Antibody Fv designs against an Actinomycetes phage tail assembly protein

Target, a phage tail assembly protein from Actinomycetes: MAENIEVEPLGEHDYLVRARYPEGVAESRFRAGPNLLEQLGASPADEQRLVEHSASYLLAHQPVIDLPPMVDLEDLAAVYDGYLAEMRKAMTGP

Starting Fv, numbered sequentially along each chain: VH: EVTLKESGPALVKPTQTLTLTCTFSGFSLSEFGTLVGWIRQPPGKALEWLANIYDNDKKNYNPSLKNRLTISKDTSKNQVVLTMTNMDPVDTATYYCARGWLTLIAVWGQGTMVTVSS VL: DIQMTQSPSSLSASVGDRVTITCLASEDIDYRLAWYQQKPGKAPKLLIYAADVLESGVPSRFSGSGSGTDYTLTISSLQPEDFATYYCQQYGSYPKTFGGGTKVEIK

Predicted complex (target, then binder):
């Protein structure tokens, strides 16, 4: 199975996420705030991996075409305990 | 296309309870990340956020009005309901419902004017 | 509660003018600021979110900037259809709060 998600750092906790689908590419800017890393017990070195897991989480819950142009991951964590629980699991594994 | 429409009484007497219904189309409140909220605007005055409800039934209320507000949803009918108790003439306003994602309010209904007077 | 202080409360400007509206938050809102346009008798329309991200379909003459507590909406060349009241709104914490509005009148 091919991974259709690419993540590119933009600096200052911002990442460009590109998700491919048959008619094109959806692009979204993900913001991974330092408070989220602290909540997860993760280091700044883990930030891009967190964005990768977060993109996978969102696309497991919604179609790629519905990906909004900007996603703030601290907002996602504030609303959904399930997201935060999944990221804790992903970030503490090997 | 996302649309929202507010319905309810145009006139309410002081002390009565206001019930407003937001009926929407173009999305479902079962969709991940979706919220529906209520905002009001007294004539000629600024906007005031009242409450919102998420797809996971999480709710937030303006604490200045918390004891007076109740928000609920009926996902199968594409409806969100706001109840506001003990209405007073200062509550006269246009009431809007709006759709958002996570914390951002993006698409608004046209609003419904509610007048509170004897 | 985070207080949003918006200035000016009103202004008059000519078509083609550069218009700047400011919004001060009482606490750091970390770019979680939206700008809405409201024309008389109409619902607000989202222009900008995340301080500087232009909503789809909004003309490029609108731009946002700022950080921390200080935020700015700019209209680079005012058009007749930009006559409206503009509101800032923070969504960094509950309760969500709005600025008092800026009424823009075209001379």
């Amino acid at each position: 199975m091919a991974e259709n998600i690419e993540v590119e750092p933009l600096g200052e906790h911002d990442y460009l996420v590109r998700a491919r689908y048959p008619e094109g590419v959806a692009e979204s800017r993900f913001r991974a705030g330092p408070n989220l890393l602290e909540q997860l017990g993760a280091s700044p070195a883990d930030e891009q991996r967190l964005v990768e897991h977060s993109a996978s989480y969102l696309l497991a819950h919604q179609p790629v075409i519905d990906l909004p142009p900007m996603v703030d991951l601290e907002d996602l964590a504030a609303v959904y305990d399930g997201y935060l629980a999944e990221m804790r699991k992903a970030m503490t594994g090997p | 296309e996302v649309t929202l429409k507010e319905s309810g009484p145009a006139l309410v007497k002081p002390t009565q309870t206001l019930t407003l219904t937001c009926t929407f189309s173009g999305f479902s409140l079962s969709e991940f990340g979706t919220l529906v909220g209520w905002i009001r605007q007294p004539p000629g005055k600024a906007l005031e956020w009242l409450a919102n409800i998420y797809d996971n039934d999480k709710k937030n209320y303006n604490p200045s009005l918390k004891n007076r507000l109740t928000i609920s949803k009926d996902t199968s009918k594409n409806q969100v309901v706001l109840t506001m108790t003990n209405m007073d003439p200062v509550d006269t306003a246009t009431y809007y419902c709006a759709r958002g994602w996570l914390t951002l309010i993006a698409v608004w209904g046209q609003g419904t004017m509610v007048t509170v007077s004897s | 509660d985070i207080q949003m202080t918006q200035s000016p409360s009103s202004l008059s400007a000519s078509v083609g003018d550069r218009v700047t509206i400011t919004c001060l938050a009482s606490e750091d809102i970390d770019y979680r600021l939206a700008w809405y346009q409201q024309k008389p008798g109409k619902a607000p329309k989202l222009l900008i979110y995340a301080a500087d991200v232009l909503e789809s379909g909004v003309p490029s003459r609108f731009s946002g900037s700022g950080s921390g507590t200080d935020y700015t909406l700019t209209i680079s060349s005012l058009q007749p259809e930009d006559f409206a009241t503009y509101y800032c709104q923070q969504y960094g914490s509950y309760p969500k709060t709005f600025g008092g509005g800026t009424k823009v009148e075209i001379k």

All binding outcomes here were computed from predicted structures, and nothing was measured.

1. The first candidate carried VH Y54E + VH A106S. Y54, in CDR-H2, had rested against target V79, while A106 in CDR-H3 had no consistent contact. The pair was strongly disfavored by the calculation, and the starting design remained the incumbent. No reliable pose emerged. Placing a carboxylate beside a hydrophobic valine was a plausible cause, although the edits were not separated.

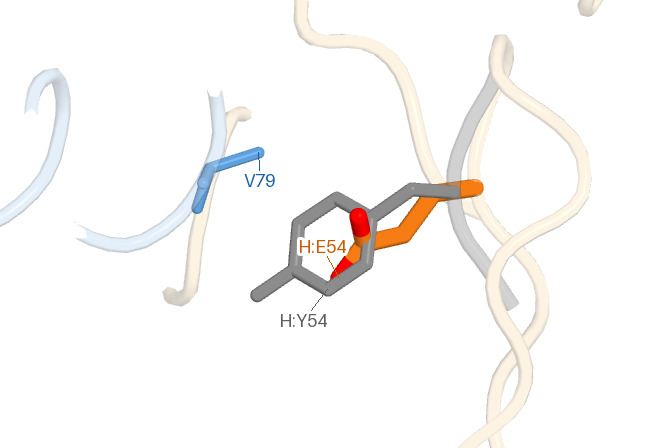
VH Y54E is shown with target V79, with the old side chain in gray, the new one in orange and target residues in blue. The close-ups each come from a single predicted structure, whose polar contacts are dashed; the description keeps to bonds found in a majority of the models.

2. VH Y54W put a larger ring in place of the tyrosine that touched target V79. Predicted affinity was lower than the incumbent's. Tryptophan still met V79, but VH L102 lost its contact with target Y80, suggesting that the extra bulk disturbed neighboring packing.

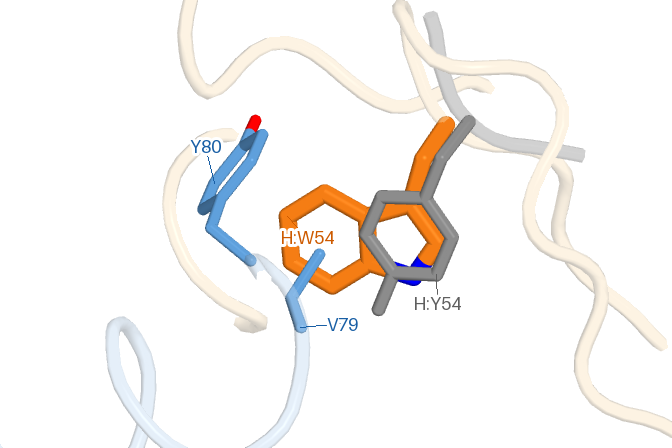
VH Y54W is shown with target V79 and Y80.

3. VH L102N changed a CDR-H3 leucine that had nestled among target D75, L76, V79 and Y80. This candidate was a far poorer predicted binder than the incumbent and could not be placed with confidence. Asparagine is close to leucine in size, so its polar amide was probably ill suited to this largely hydrophobic patch.

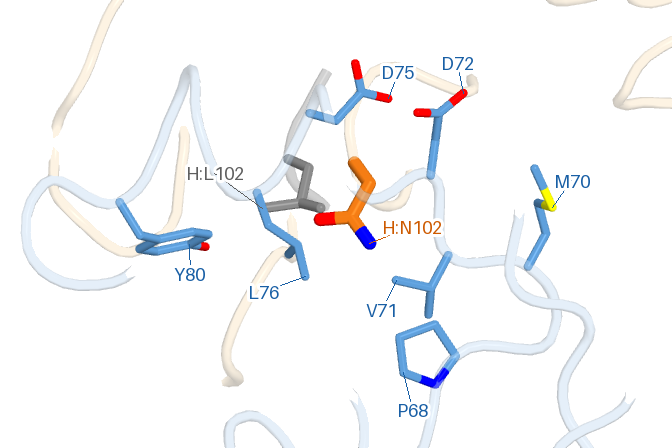
VH L102N appears among target residues including V71, D75, L76 and Y80.

4. VH L102R replaced the same leucine, beside target D75, L76, V79 and Y80, with a long, positive side chain. The edit was predicted to diminish binding greatly, and the incumbent stood. Again the pose was uncertain. Any attraction to D75 apparently could not make up for the loss of nonpolar packing.

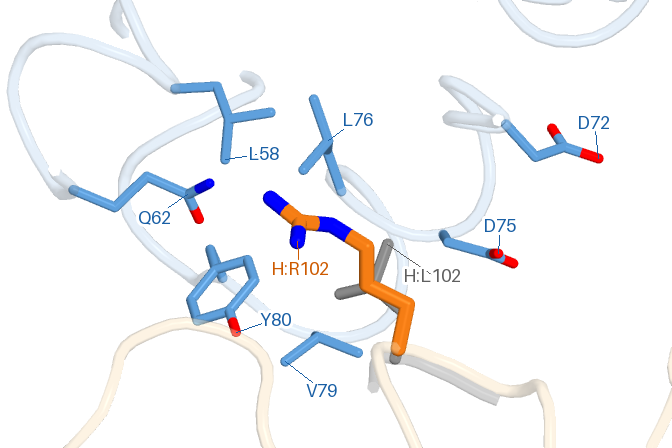
VH L102R appears among target residues including D75, L76, V79 and Y80.

5. Next came VL R32K + VL V53F. R32 in CDR-L1 had formed salt bridges with target D72, E74 and D75, while V53 in CDR-L2 had only grazed target R29. The calculation favored this candidate, which became the incumbent. K32 kept the bridges to D72 and D75, and F53 lay against target R29 and M70. The larger hydrophobic side chain may have filled space that valine left open, but neither edit was tested alone.

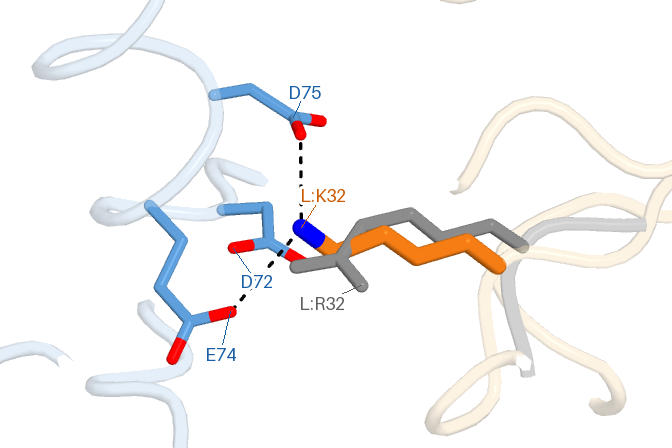
VL R32K is shown with target D72, E74 and D75.

6. VH T103Q altered a CDR-H3 threonine that had both touched and hydrogen-bonded to target D75. Predicted affinity was about the same, so the incumbent was retained. Glutamine stayed against D75 without the hydrogen bond, which suggested that this bond contributed little.

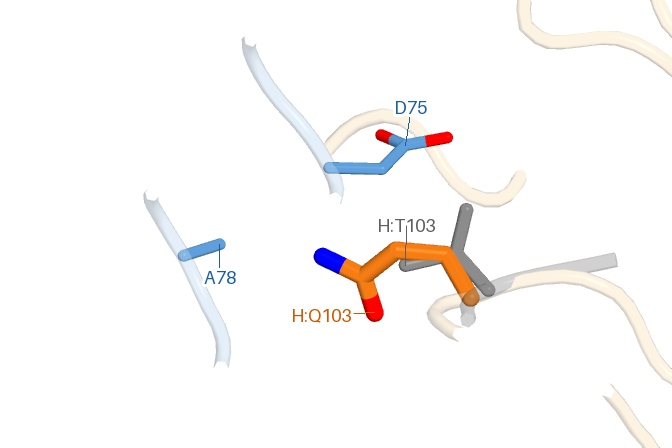
VH T103Q is shown with target D75 and A78.

7. VH L35I + VH T103L replaced that threonine at target D75, along with a CDR-H1 leucine that had no regular target contact. The pair was predicted to boost binding, and both edits entered the incumbent. L103 reached across target D75, A78 and V79, I35 still made no lasting contact, and VH N56 lost its hydrogen bond to the V79 backbone. Broader nonpolar packing on the helix was the likely gain, though an indirect effect of I35 remained possible.

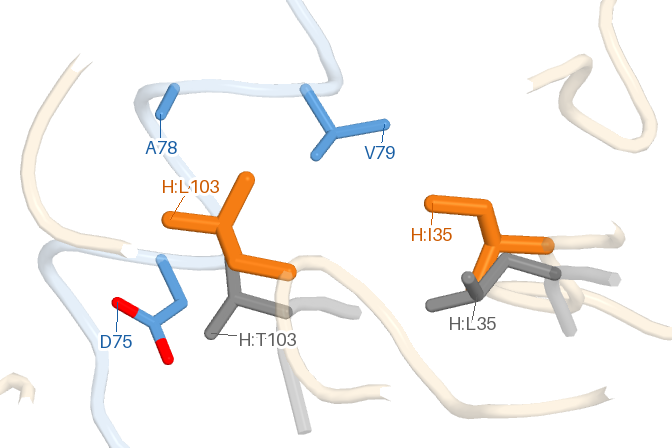
VH T103L + VH L35I is shown with target D75, A78 and V79.

8. VL F53Y added a hydroxyl to a ring that, in the incumbent, lay against target P69 and M70. The calculation showed no clear preference, and phenylalanine stayed. Tyrosine kept only M70, and VH D55 stopped packing against target Y80. Meanwhile, VH K58 gained a hydrogen bond to the target V79 backbone, and VL Y31 touched and hydrogen-bonded to target D72. These gains and losses may have cancelled.

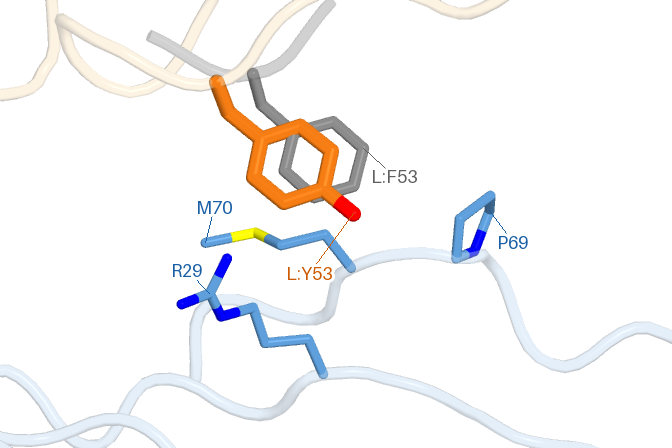
VL F53Y is shown with target R29, P69 and M70.

9. VH Y54H exchanged the tyrosine on target V79 for a smaller ring. The result was a better predicted binder and the new incumbent. Histidine kept the V79 contact, and VH N56 regained its hydrogen bond to that residue's backbone, although VH L103 lost touch with target A78. Taken with the tryptophan result, this suggested that a compact ring let CDR-H2 settle more comfortably against the helix.

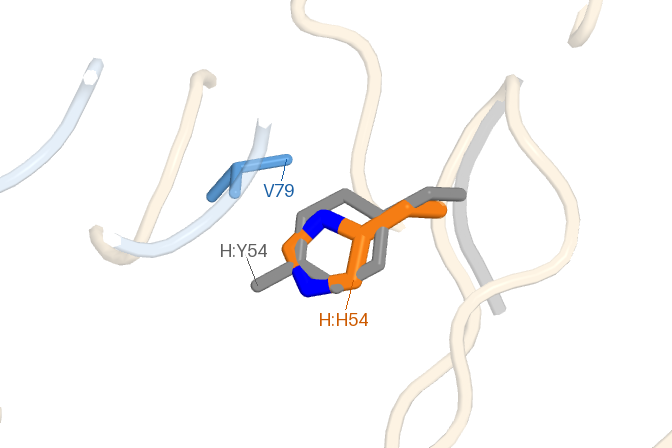
VH Y54H is shown beside target V79.

10. VH W101L + VL D52Y edited both chains. W101 in CDR-H3 had pressed against target L58, P68 and V71, and D52 in CDR-L2 had formed a salt bridge with target R31. Predicted affinity was far lower than the incumbent's, and no dependable pose was found. Shrinking the hydrophobic side chain, removing the charge pair, or both could have been responsible.

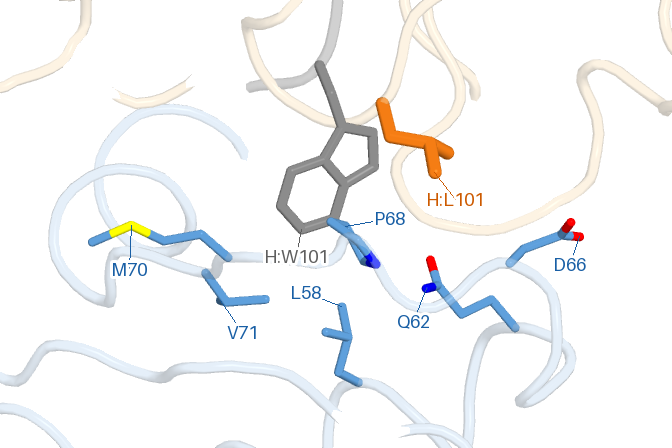
VH W101L appears among target residues including L58, P68 and V71.

11. This candidate combined VH G33A + VL F53L. The backbone of G33 in CDR-H1 had hydrogen-bonded to target Y80, and F53 had covered target P69 and M70. It was a poorer predicted binder than the incumbent. A33 kept the backbone bond, while L53 moved onto target R29 and R31. VH W101 traded target L58 and V71 for P69, and VL A50 lost M70. VL D30 gained a hydrogen bond to target N35, but VH E31 approached the similarly charged target D66. Disrupted hydrophobic packing was a likely cost, and either edit could have caused it.

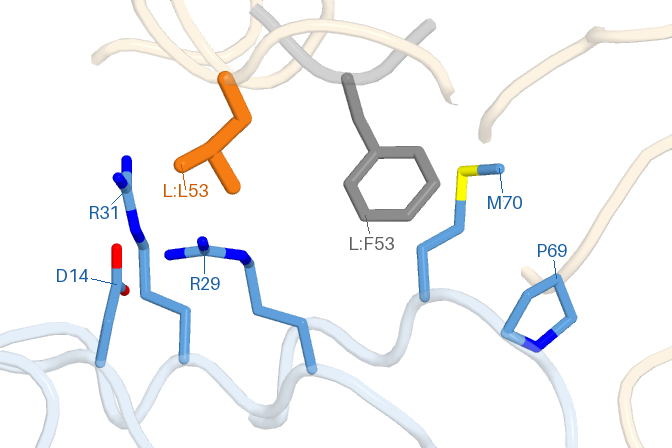
VL F53L appears among target residues including R29, R31, P69 and M70.

12. VL Y31N + VL Y91R replaced tyrosines at the edge of the interface: Y31 in CDR-L1 had brushed target R31, and Y91 in CDR-L3 had brushed target D75. The pair was disfavored by the calculation, leaving the incumbent in place. N31 remained marginal, R91 formed salt bridges with target D72 and D75, and VL K32 gained packing against target E74. These added contacts did not explain the decline.

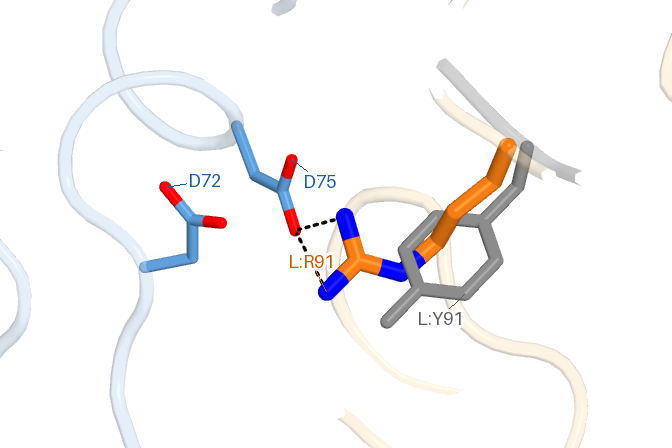
VL Y91R is shown with target D72 and D75.

13. VH F32S + VL F53M exchanged an aromatic ring in each chain. F32 in CDR-H1 had sat among target Y57, L58, H61, Q62, L76 and Y80, and F53 against target P69 and M70. The edits were predicted to diminish binding sharply and were not kept. S32 hydrogen-bonded to the L58 backbone but packed against only L58 and Q62, while M53 skimmed target R29, R31 and M70. VH W101 slipped from target L58 and V71 to P69, VH L102 traded Y80 for V71, and VH K58 gained a salt bridge with target D81. Serine probably left the ring's pocket underfilled, although methionine may have contributed.

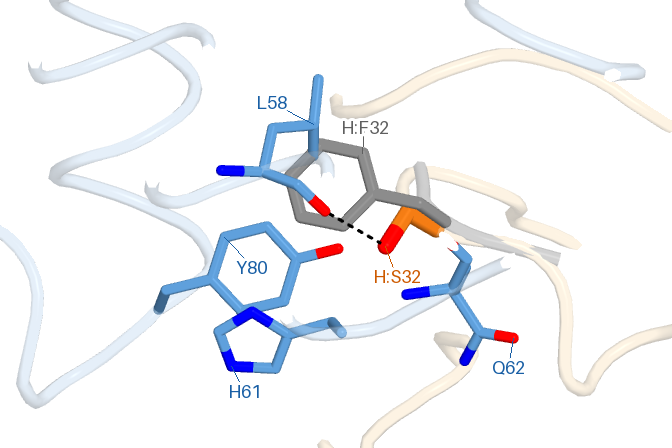
VH F32S is shown with target L58, H61, Q62 and Y80, with the old binder laid onto the new pose.

14. VH W101Y substituted another aromatic residue for the tryptophan on target L58, P68 and V71. Predicted binding was essentially unchanged, and the incumbent kept tryptophan. Tyrosine lay against target Q62 and P68 and hydrogen-bonded to Q62, while VH L102 lost target V79. The new polar contact may have compensated for the reduced hydrophobic packing.

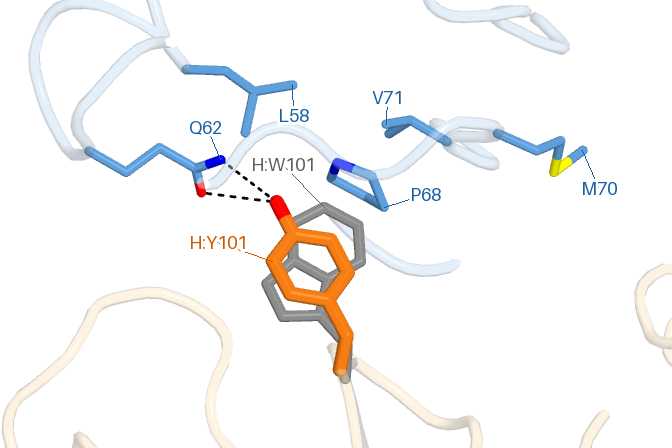
VH W101Y appears among target residues including L58, Q62, P68 and V71.

15. VH F32S + VL F53Y again changed the ring enclosed by target Y57, L58, H61, Q62, L76 and Y80, together with the one on target P69 and M70. Relative to the incumbent, predicted affinity was much lower. S32 touched L58 and H61 and bonded to the L58 backbone. Y53 hydrogen-bonded to target D14, R29 and R31, and VH K58 paired with target D81. However, VH W101 again lost target L58 and V71, and VH L102 lost Y80. Because VL F53Y alone had been neutral in an earlier incumbent, serine was the likelier cause, with new polar contacts apparently unable to replace the ring.

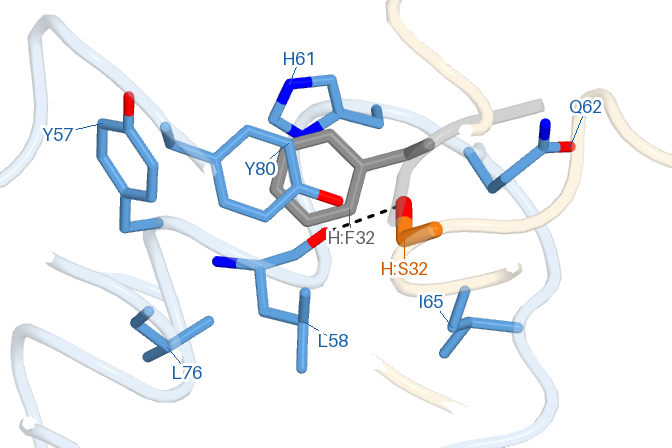
VH F32S appears among target residues including Y57, L58, H61, L76 and Y80.

16. VH F32Y + VL Y91V added a hydroxyl to the ring among target Y57, L58, H61, Q62, L76 and Y80, and shortened a residue that had scarcely reached target D75. The calculation strongly disfavored the pair, and the incumbent stood. Y32 kept most of the packing and hydrogen-bonded to Y57, V91 had no stable contact, and the pose shifted. The hydroxyl may have crowded the pocket, or VL Y91 may have supported the binder's loops, since both candidates that replaced it fared worse.

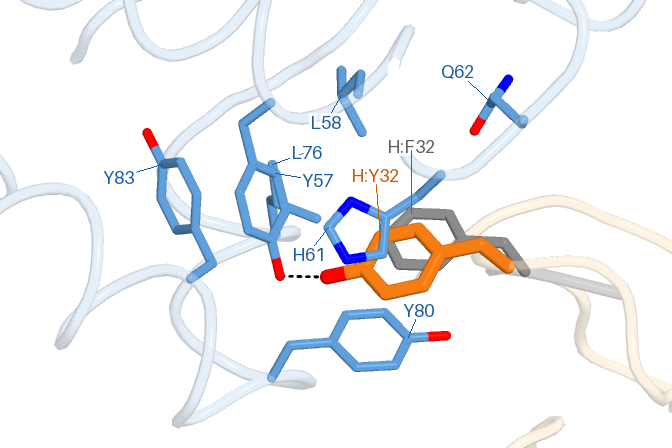
VH F32Y appears among target residues including Y57, L58, H61, L76 and Y80.

The best design overall was candidate 9: VH: EVTLKESGPALVKPTQTLTLTCTFSGFSLSEFGTIVGWIRQPPGKALEWLANIHDNDKKNYNPSLKNRLTISKDTSKNQVVLTMTNMDPVDTATYYCARGWLLLIAVWGQGTMVTVSS VL: DIQMTQSPSSLSASVGDRVTITCLASEDIDYKLAWYQQKPGKAPKLLIYAADFLESGVPSRFSGSGSGTDYTLTISSLQPEDFATYYCQQYGSYPKTFGGGTKVEIK

It carried VH L35I + VH Y54H + VH T103L + VL R32K + VL V53F and was a far better predicted binder than the starting Fv, with a confidently modelled interface.

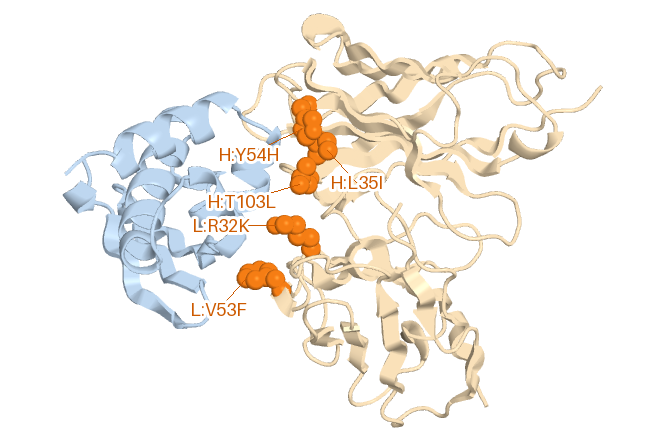
The whole final complex is shown with the target in pale blue, the binder in pale orange and the side chains that differ from the start as orange spheres.

Overall, the predictions favored a hydrophobic core: phenylalanine at VH 32 among target Y57, L58, H61, L76 and Y80; leucine at VH 102 against target L76, V79 and Y80; and tryptophan or tyrosine at VH 101 beside target P68. Next to target V79, they preferred histidine at VH 54 to larger rings. Leucine at VH 103, on target D75 and V79, and phenylalanine at VL 53, on target M70, each belonged to a favored pair, so their individual value was less certain. Tyrosine served about as well at VL 53. Every incumbent kept a positive side chain at VL 32 facing the target's acidic D72, E74 and D75.

The predictions disfavored asparagine or arginine at VH 102 and extra bulk at VH 54, as well as paired edits that replaced VH F32, VH G33 or VL Y91, put glutamate at VH 54, or removed both VH W101 and VL D52. Added salt bridges and hydrogen bonds did not rescue predicted binding when the ring at VH 32 was lost.